Client: How does a nanobody grip a site that mixes acidic side chains, exposed loop backbone and hydrophobic patches on helices? The target is a bacterial VapC family toxin from a type II toxin-antitoxin system.

Target: MSNELLVDTNILVYAIDEDSQFYATSRSVLQKKDKTLFTTSKNITEFLTVMTRSSGYGLSTETALNLLQKLIQQLEIIYPTPDSLATFLELVASYQPSGLKLHDFEIISIALANGICDIATFNQKDFQTITEITLFEL

Starting nanobody: QVQLVESGGGLVQPGGRLRLSCAASGFTGDIIYMQWYRQSPGTERELVAAIYRLNGRTDYGDSVKGRFTISRDNAKTTVYLEMNSLKPEDTATYYCSAGVIYEEYWGRGTQVTVSS

Folding the sequences together gives this model.
């Protein structure tokens, strides 16, 4: 078991929503002291999209940025690289995802290129067949 | 599986009142917003009212502000639109919308007709 954990967007979203049924679990993930926590720049964009769009939380950009700033104090941010693109294309060829599921594979490729294979997400059904990763128990 | 079921539409005279309801079922995640849109003949669809999970914040379209009120039940699975001081220009099909992270759903709509 690696001490490095990638935190998916839905964990970040539920961690700021005290009324969510997933709030307590998401806060617990972010408070793990035995893990180094990561998220990707793509997850940051997704978080801000969910926070600000009218078909989401409908917050102002300034409010969304303030919430993000508090969350990222606990996280290390990782980025796409040429290596992650190569990994992404290999995963796409192997699993043949379509449409919006490709975004999940991009996130996974960035994690794998950084040596991170342990993923915290509520989207376990879409990820459970991917043998290159381990799903963190929520 | 996911359903949004609107009710409460109908024919009403100018100055009248209606209450629309939209019941959500079949969602596996938390509903993060519930909204009412309308589309009247010859116009574009417009936001009427929105209620958000975070802090129960609400928004209204300019043309209905002060006349309409959005609210929801404690379970946050039913949204209401209280429509007061109705005008002929409020005649439209009213649509309920609700979503979770990344997925948006729509009801089939309910007709509101305001005429003398």
């Amino acid at each position: 078991m690696s001490n490095e954990l990638l935190v998916d967007t839905n964990i970040l979203v539920y961690a700021i929503d005290e009324d969510s049924q997933f709030y307590a679990t998401s806060r617990s993930v972010l408070q793990k002291k035995d893990k180094t926590l990561f998220t990707t720049s793509k997850n940051i964009t997704e978080f801000l999209t969910v926070m600000t769009r009218s078909s989401g939380y409908g917050l102002s950009t300034e409010t969304a940025l303030n919430l993000l700033q508090k969350l990222i104090q606990q996280l290390e941010i990782i980025y796409p690289t040429p290596d992650s693109l190569a990994t992404f294309l290999e995963l796409v060829a192997s699993y043949q995802p379509s449409g919006l599921k490709l975004h999940d594979f991009e996130i996974i490729s960035i994690a794998l290129a950084n040596g991170i294979c342990d993923i915290a997400t509520f989207n376990q059904k879409d990820f459970q067949t991917i043998t290159e990763i381990t799903l963190f128990e929520l | 599986q996911v359903q949004l079921v609107e009710s409460g539409g109908g024919l009403v005279q100018p100055g009248g009142r209606l209450r629309l309801s939209c019941a959500a079922s079949g969602f596996t995640g938390d509903i993060i917003y519930m909204q009412w849109y309308r589309q009247s003949p010859g116009t574009e669809r417009e936001l009427v009212a929105a209620i958000y999970r975070l802090n129960g914040r609400t928004d209204y379209g300019d043309s209905v502000k002060g006349r309409f009120t959005i609210s929801r039940d404690n379970a946050k699975t039913t949204v209401y639109l209280e429509m007061n001081s109705l005008k002929p220009e409020d005649t439209a099909t009213y649509y309920c919308s609700a979503g979770v992270i990344y997925e948006e759903y729509w009801g089939r709509g309910t007709q509101v007709t305001v005429s003398s």

Consultant: It has to offset the water it strips from polar groups while covering the nonpolar ones. All structures and binding outcomes here are computed, not measured. Numbering is sequential along each chain, with no antibody scheme, and substitutions are always in the binder.

Client: Take R to H at position 53, L to R at 54 and Y to H at 102. R53 salt-bridges target D17, L54 rests on target Y57 and L59, and Y102 on target E46 and V50. How does binding compare?

Consultant: It is predicted to be far worse than the start, our working design. No reliable pose emerges, and no single substitution can be blamed.

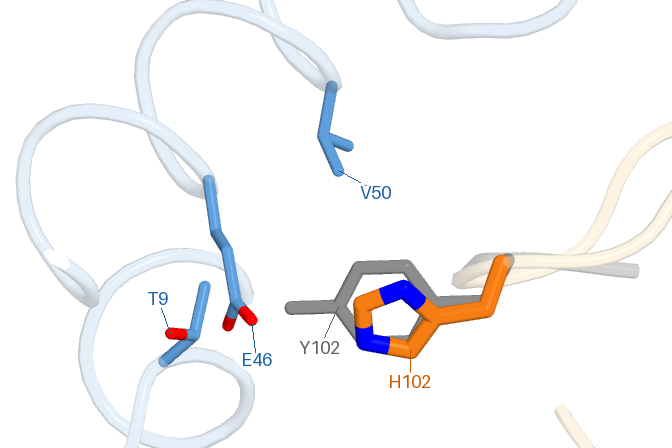
Y to H at position 102, overlaid on the earlier pose near target T9, E46 and V50, with the old side chain gray, the new orange and target residues blue. Only one of the repeated predictions is pictured each time, with dashes for its possible hydrogen bonds; only those that persist from model to model count as bonds in the text.

Client: Is a variant with I to Q at position 32, Y to H at 52 and E to Y at 104 worse? I32 and Y52 lie against target G56 and Y57, while E104 grazes target S55.

Consultant: Yes, far worse in the prediction, with no dependable pose. Losing nonpolar cover over that loop may contribute.

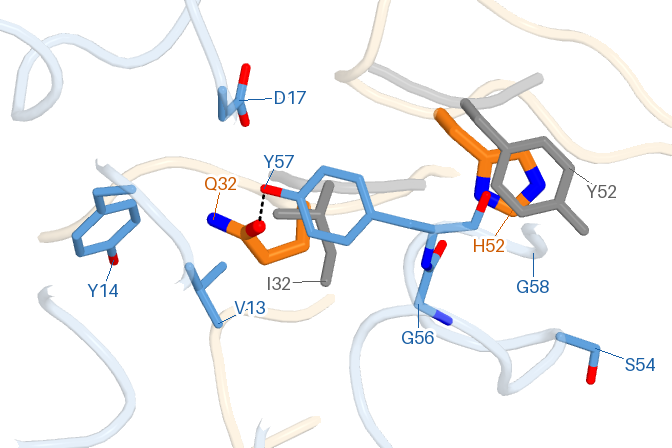
Y to H at position 52 and I to Q at 32, near target S54, G56, Y57 and G58.

Client: Do I to M at position 32, R to E at 53 and L to Y at 54 weaken the interaction? The originals touch target G56, Y57, D17, D19 and L59.

Consultant: Yes, predicted binding weakens, and the pose is uncertain. Glutamate could repel the target's aspartates, but it isn't tested alone.

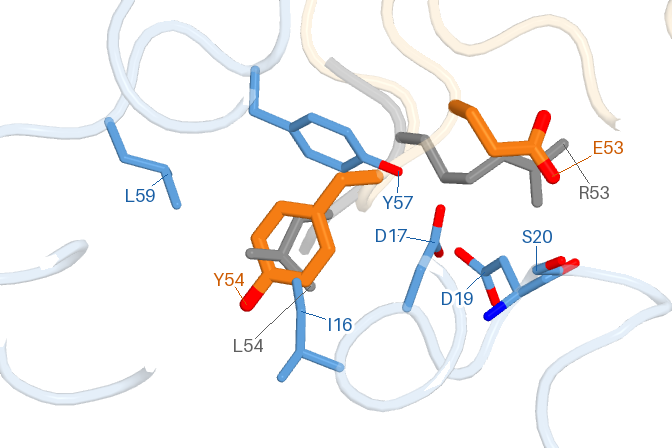
L to Y at position 54 and R to E at 53, near target D17, D19, Y57 and L59.

Client: How does N to G at position 55 compare in affinity? N55 makes no steady target contact.

Consultant: It closely matches the working design's predicted affinity. Glycine makes no steady contact either, and we keep asparagine.

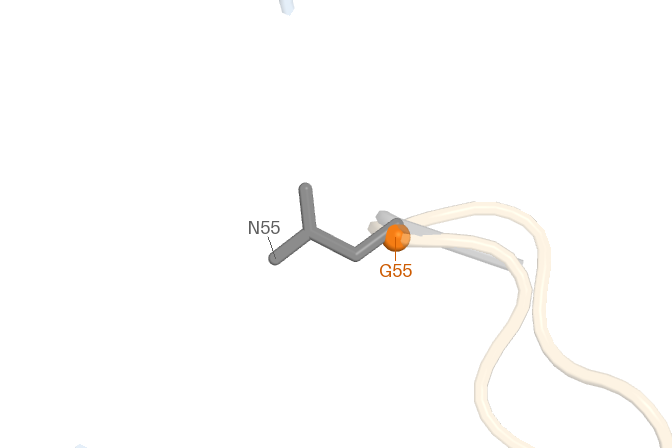
N to G at position 55, with no target residue close enough to draw.

Client: Y33 in CDR1 leans on target S55 and G56. How does binding compare after Y to L at position 33?

Consultant: The modelled binding is worse, with no trustworthy pose. A purely hydrocarbon side chain may suit this polar loop poorly.

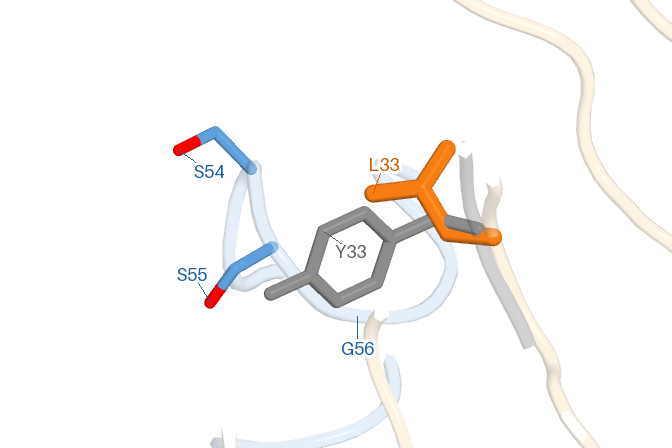
Y to L at position 33, near target S54, S55 and G56.

Client: Is Y to I at position 33, with R to F at 53 and I to F at 101, worse? Besides the Y33 and R53 contacts, this involves I101's packing against target N10, V13 and Y14.

Consultant: Yes, it is predicted to bind worse. The placement is too uncertain to show which substitution matters.

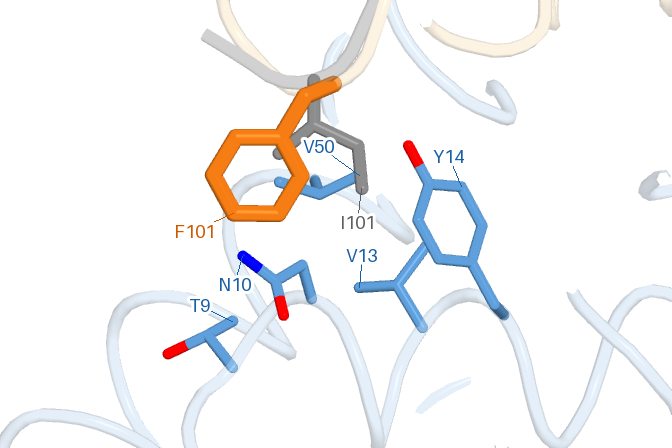
I to F at position 101, near target N10, V13 and Y14.

Client: Does Y to S at position 33, replacing the ring against target S55 and G56, weaken the interaction?

Consultant: No, the predicted interaction tightens greatly, and this becomes the working design. Serine hydrogen-bonds to the backbone of both residues. Binder Q35 now meets target S55 and binder Y37 bonds to target S54, although binder K76 loses its salt bridge to target D19. A small hydroxyl side chain probably lets the loop settle closer.

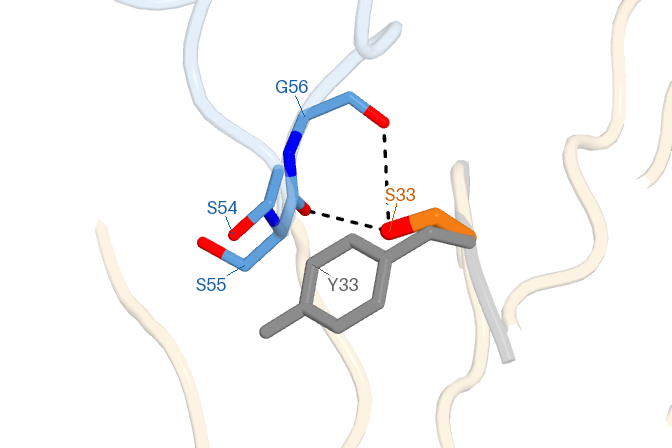
Y to S at position 33, near target S54, S55 and G56.

Client: Y102 in CDR3 now hydrogen-bonds to target N10. How does Y to V at position 102 compare in affinity?

Consultant: It is predicted to fall far short. Valine only brushes target R53, presumably lacking both the reach and the hydroxyl that tyrosine offers.

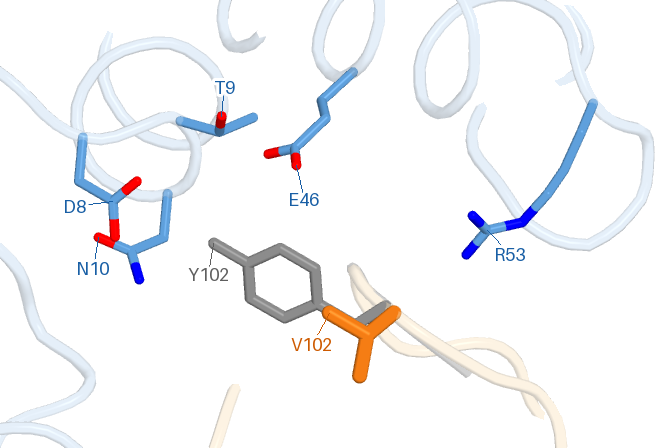
Y to V at position 102, near target T9, N10, E46 and R53.

Client: V100 bonds through its backbone to target R53. How does binding compare after V to L at position 100?

Consultant: It is comparable in the model. The bond persists, as suits a contact that needs no particular side chain. Valine stays.

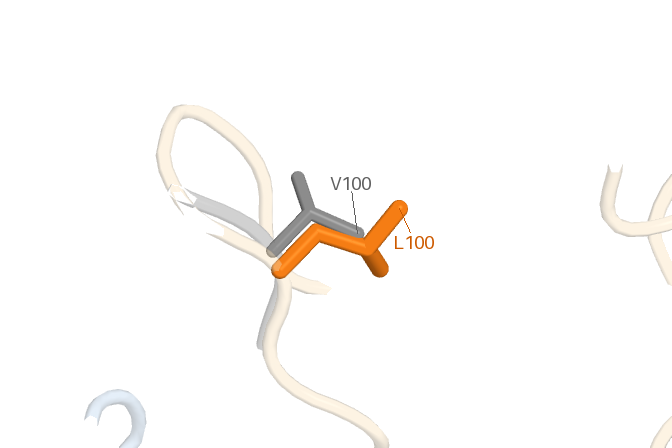
V to L at position 100, with no target residue close enough to draw.

Client: Is S to D at position 33 worse? Serine bonds to the backbone of target S55 and G56.

Consultant: Yes, predicted binding is far worse. Aspartate touches target S55 but makes neither bond, and binder Y37 and Y102 lose their hydrogen bonds too. It cannot ordinarily donate a hydrogen bond, and burying its charge is probably costly.

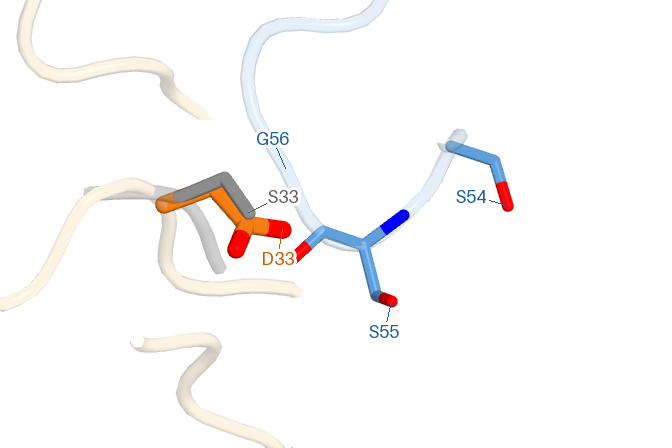
S to D at position 33, near target S54, S55 and G56.

Client: Does Y to V at position 52 in CDR2 weaken the interaction? Y52 covers target G56 through G58 and bonds to target S54's backbone.

Consultant: No, the computed interaction is essentially unaffected. Valine keeps only the contact with target Y57, so the ring appears dispensable. The working design still retains tyrosine.

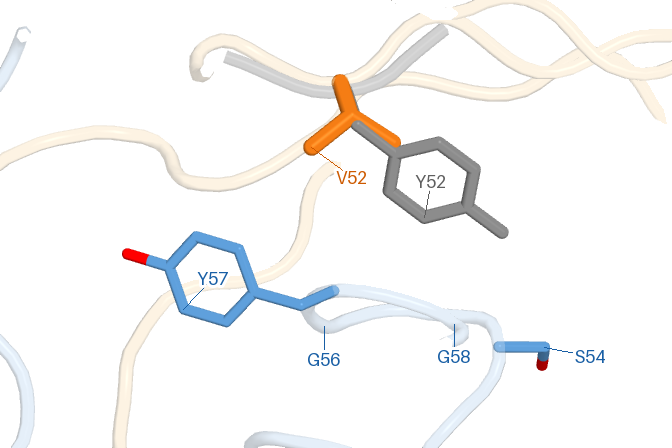
Y to V at position 52, near target S54, G56, Y57 and G58.

Client: Binder R53 now lies against target D19 without its original salt bridge. How does R to S at position 53 compare in affinity?

Consultant: It outperforms the working design in the prediction and is carried forward. Serine hydrogen-bonds to target D17, suggesting that a short donor serves better here than a long, flexible cation.

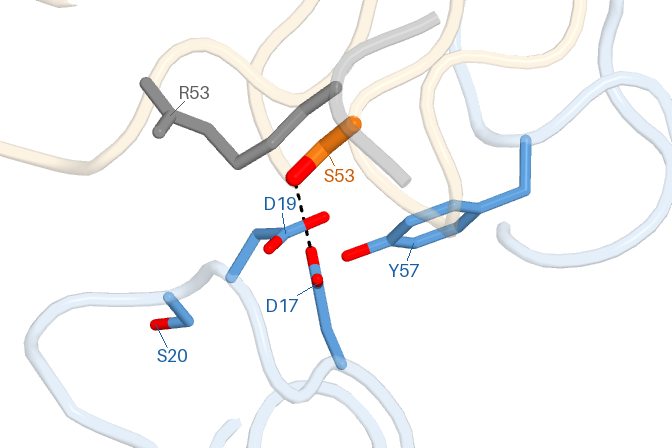
R to S at position 53, near target D17, D19, S20 and Y57.

Client: Consider D to E at position 30, Y to R at 52 and N to G at 55. D30 touches target Y14 and S20 through F22, Y52 covers target G56 through G58, and N55's backbone now bonds to target D19. How does binding compare?

Consultant: It is predicted to be better, and all three enter the working design. E30 keeps most of aspartate's contacts, G55 keeps the backbone bond, and binder L54 gains one to target D19. R52 bonds to the backbone of target S54 and G56, plausibly because arginine offers several donors. Some hydrogen bonds elsewhere disappear, and no substitution earns individual credit.

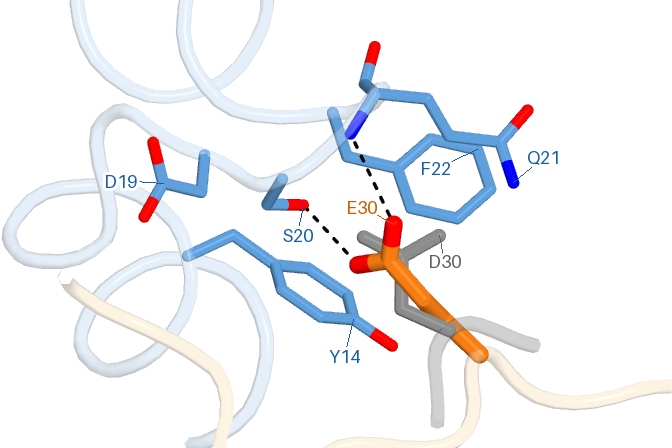
D to E at position 30, near target Y14, S20, Q21 and F22.

Client: Is L to I at position 54, with G to S at 55 and E to W at 103, worse? L54 rests on target D17 and Y57, the L54 and G55 backbones bond to target D19, and E103 skims target R53.

Consultant: Yes, the prediction is worse. Tryptophan reaches target L100 and serine keeps its backbone bond, but isoleucine loses the one from position 54. That loss may contribute, though the substitutions aren't separated.

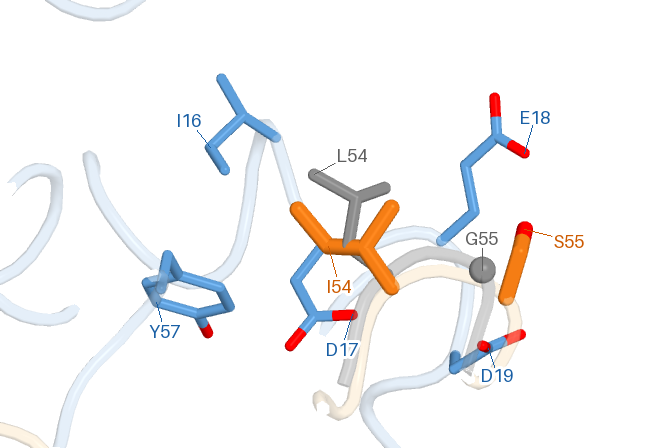
L to I at position 54 and G to S at 55, near target D17, D19 and Y57.

Client: Does S to I at position 53 weaken the interaction? Serine bonds to target D17.

Consultant: Yes, the modelled interaction weakens. Isoleucine finds no steady contact, and binder L54 loses its bond to target D19. The acidic loop seems to prefer a polar partner.

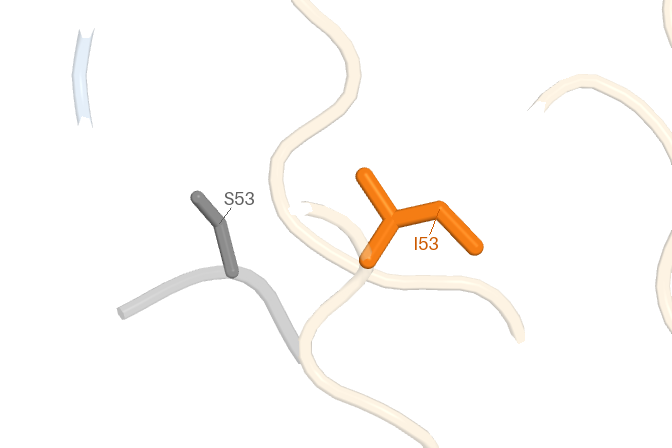
S to I at position 53, with the old binder overlaid on the new pose and no target residue close enough to draw.

Client: S33 now bonds only to target S55's backbone. How does S to T at position 33 compare in affinity?

Consultant: The predicted affinities match closely. Threonine touches target S55 and bonds to target G56's backbone instead, consistent with a small hydroxyl side chain being what matters. Serine stays.

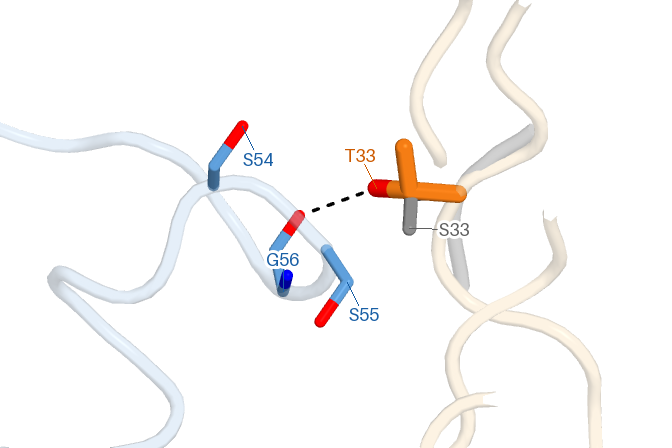
S to T at position 33, near target S54, S55 and G56.

Client: Which design is best overall?

Consultant: The one with E30, S33, R52, S53 and G55. Its modelled interface is confident, and its predicted binding is far better than the start's.

Final nanobody: QVQLVESGGGLVQPGGRLRLSCAASGFTGEIISMQWYRQSPGTERELVAAIRSLGGRTDYGDSVKGRFTISRDNAKTTVYLEMNSLKPEDTATYYCSAGVIYEEYWGRGTQVTVSS

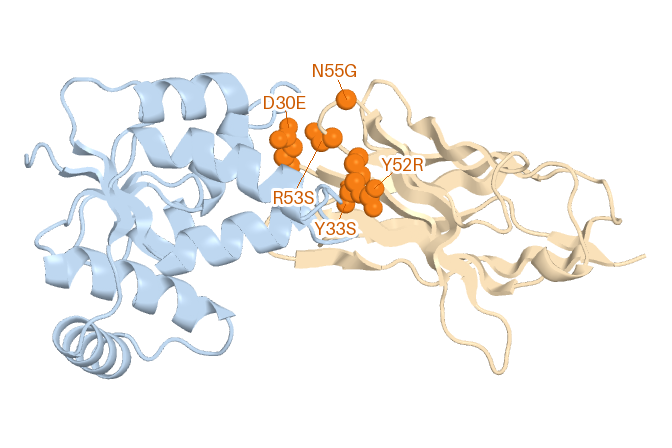
The final complex, with the target pale blue, the binder pale orange and side chains that differ from the start as orange spheres.

Client: What does this target want from a binder?

Consultant: The predictions favor hydrogen-bond donors fitted to its loops: serine or threonine at binder position 33 for the backbone around target S55, and serine at 53 for target D17. They also favor tyrosine at 102, reaching target N10. Position 52 is more permissive, accommodating tyrosine, valine or, in combination, arginine.

Binder E30 against target S20 through F22, I32 and L54 against target Y57, and I101 against target V13 and Y14 complete the main interface, though none is varied alone. The predictions argue against aspartate, leucine or tyrosine at 33, isoleucine at 53 and valine at 102.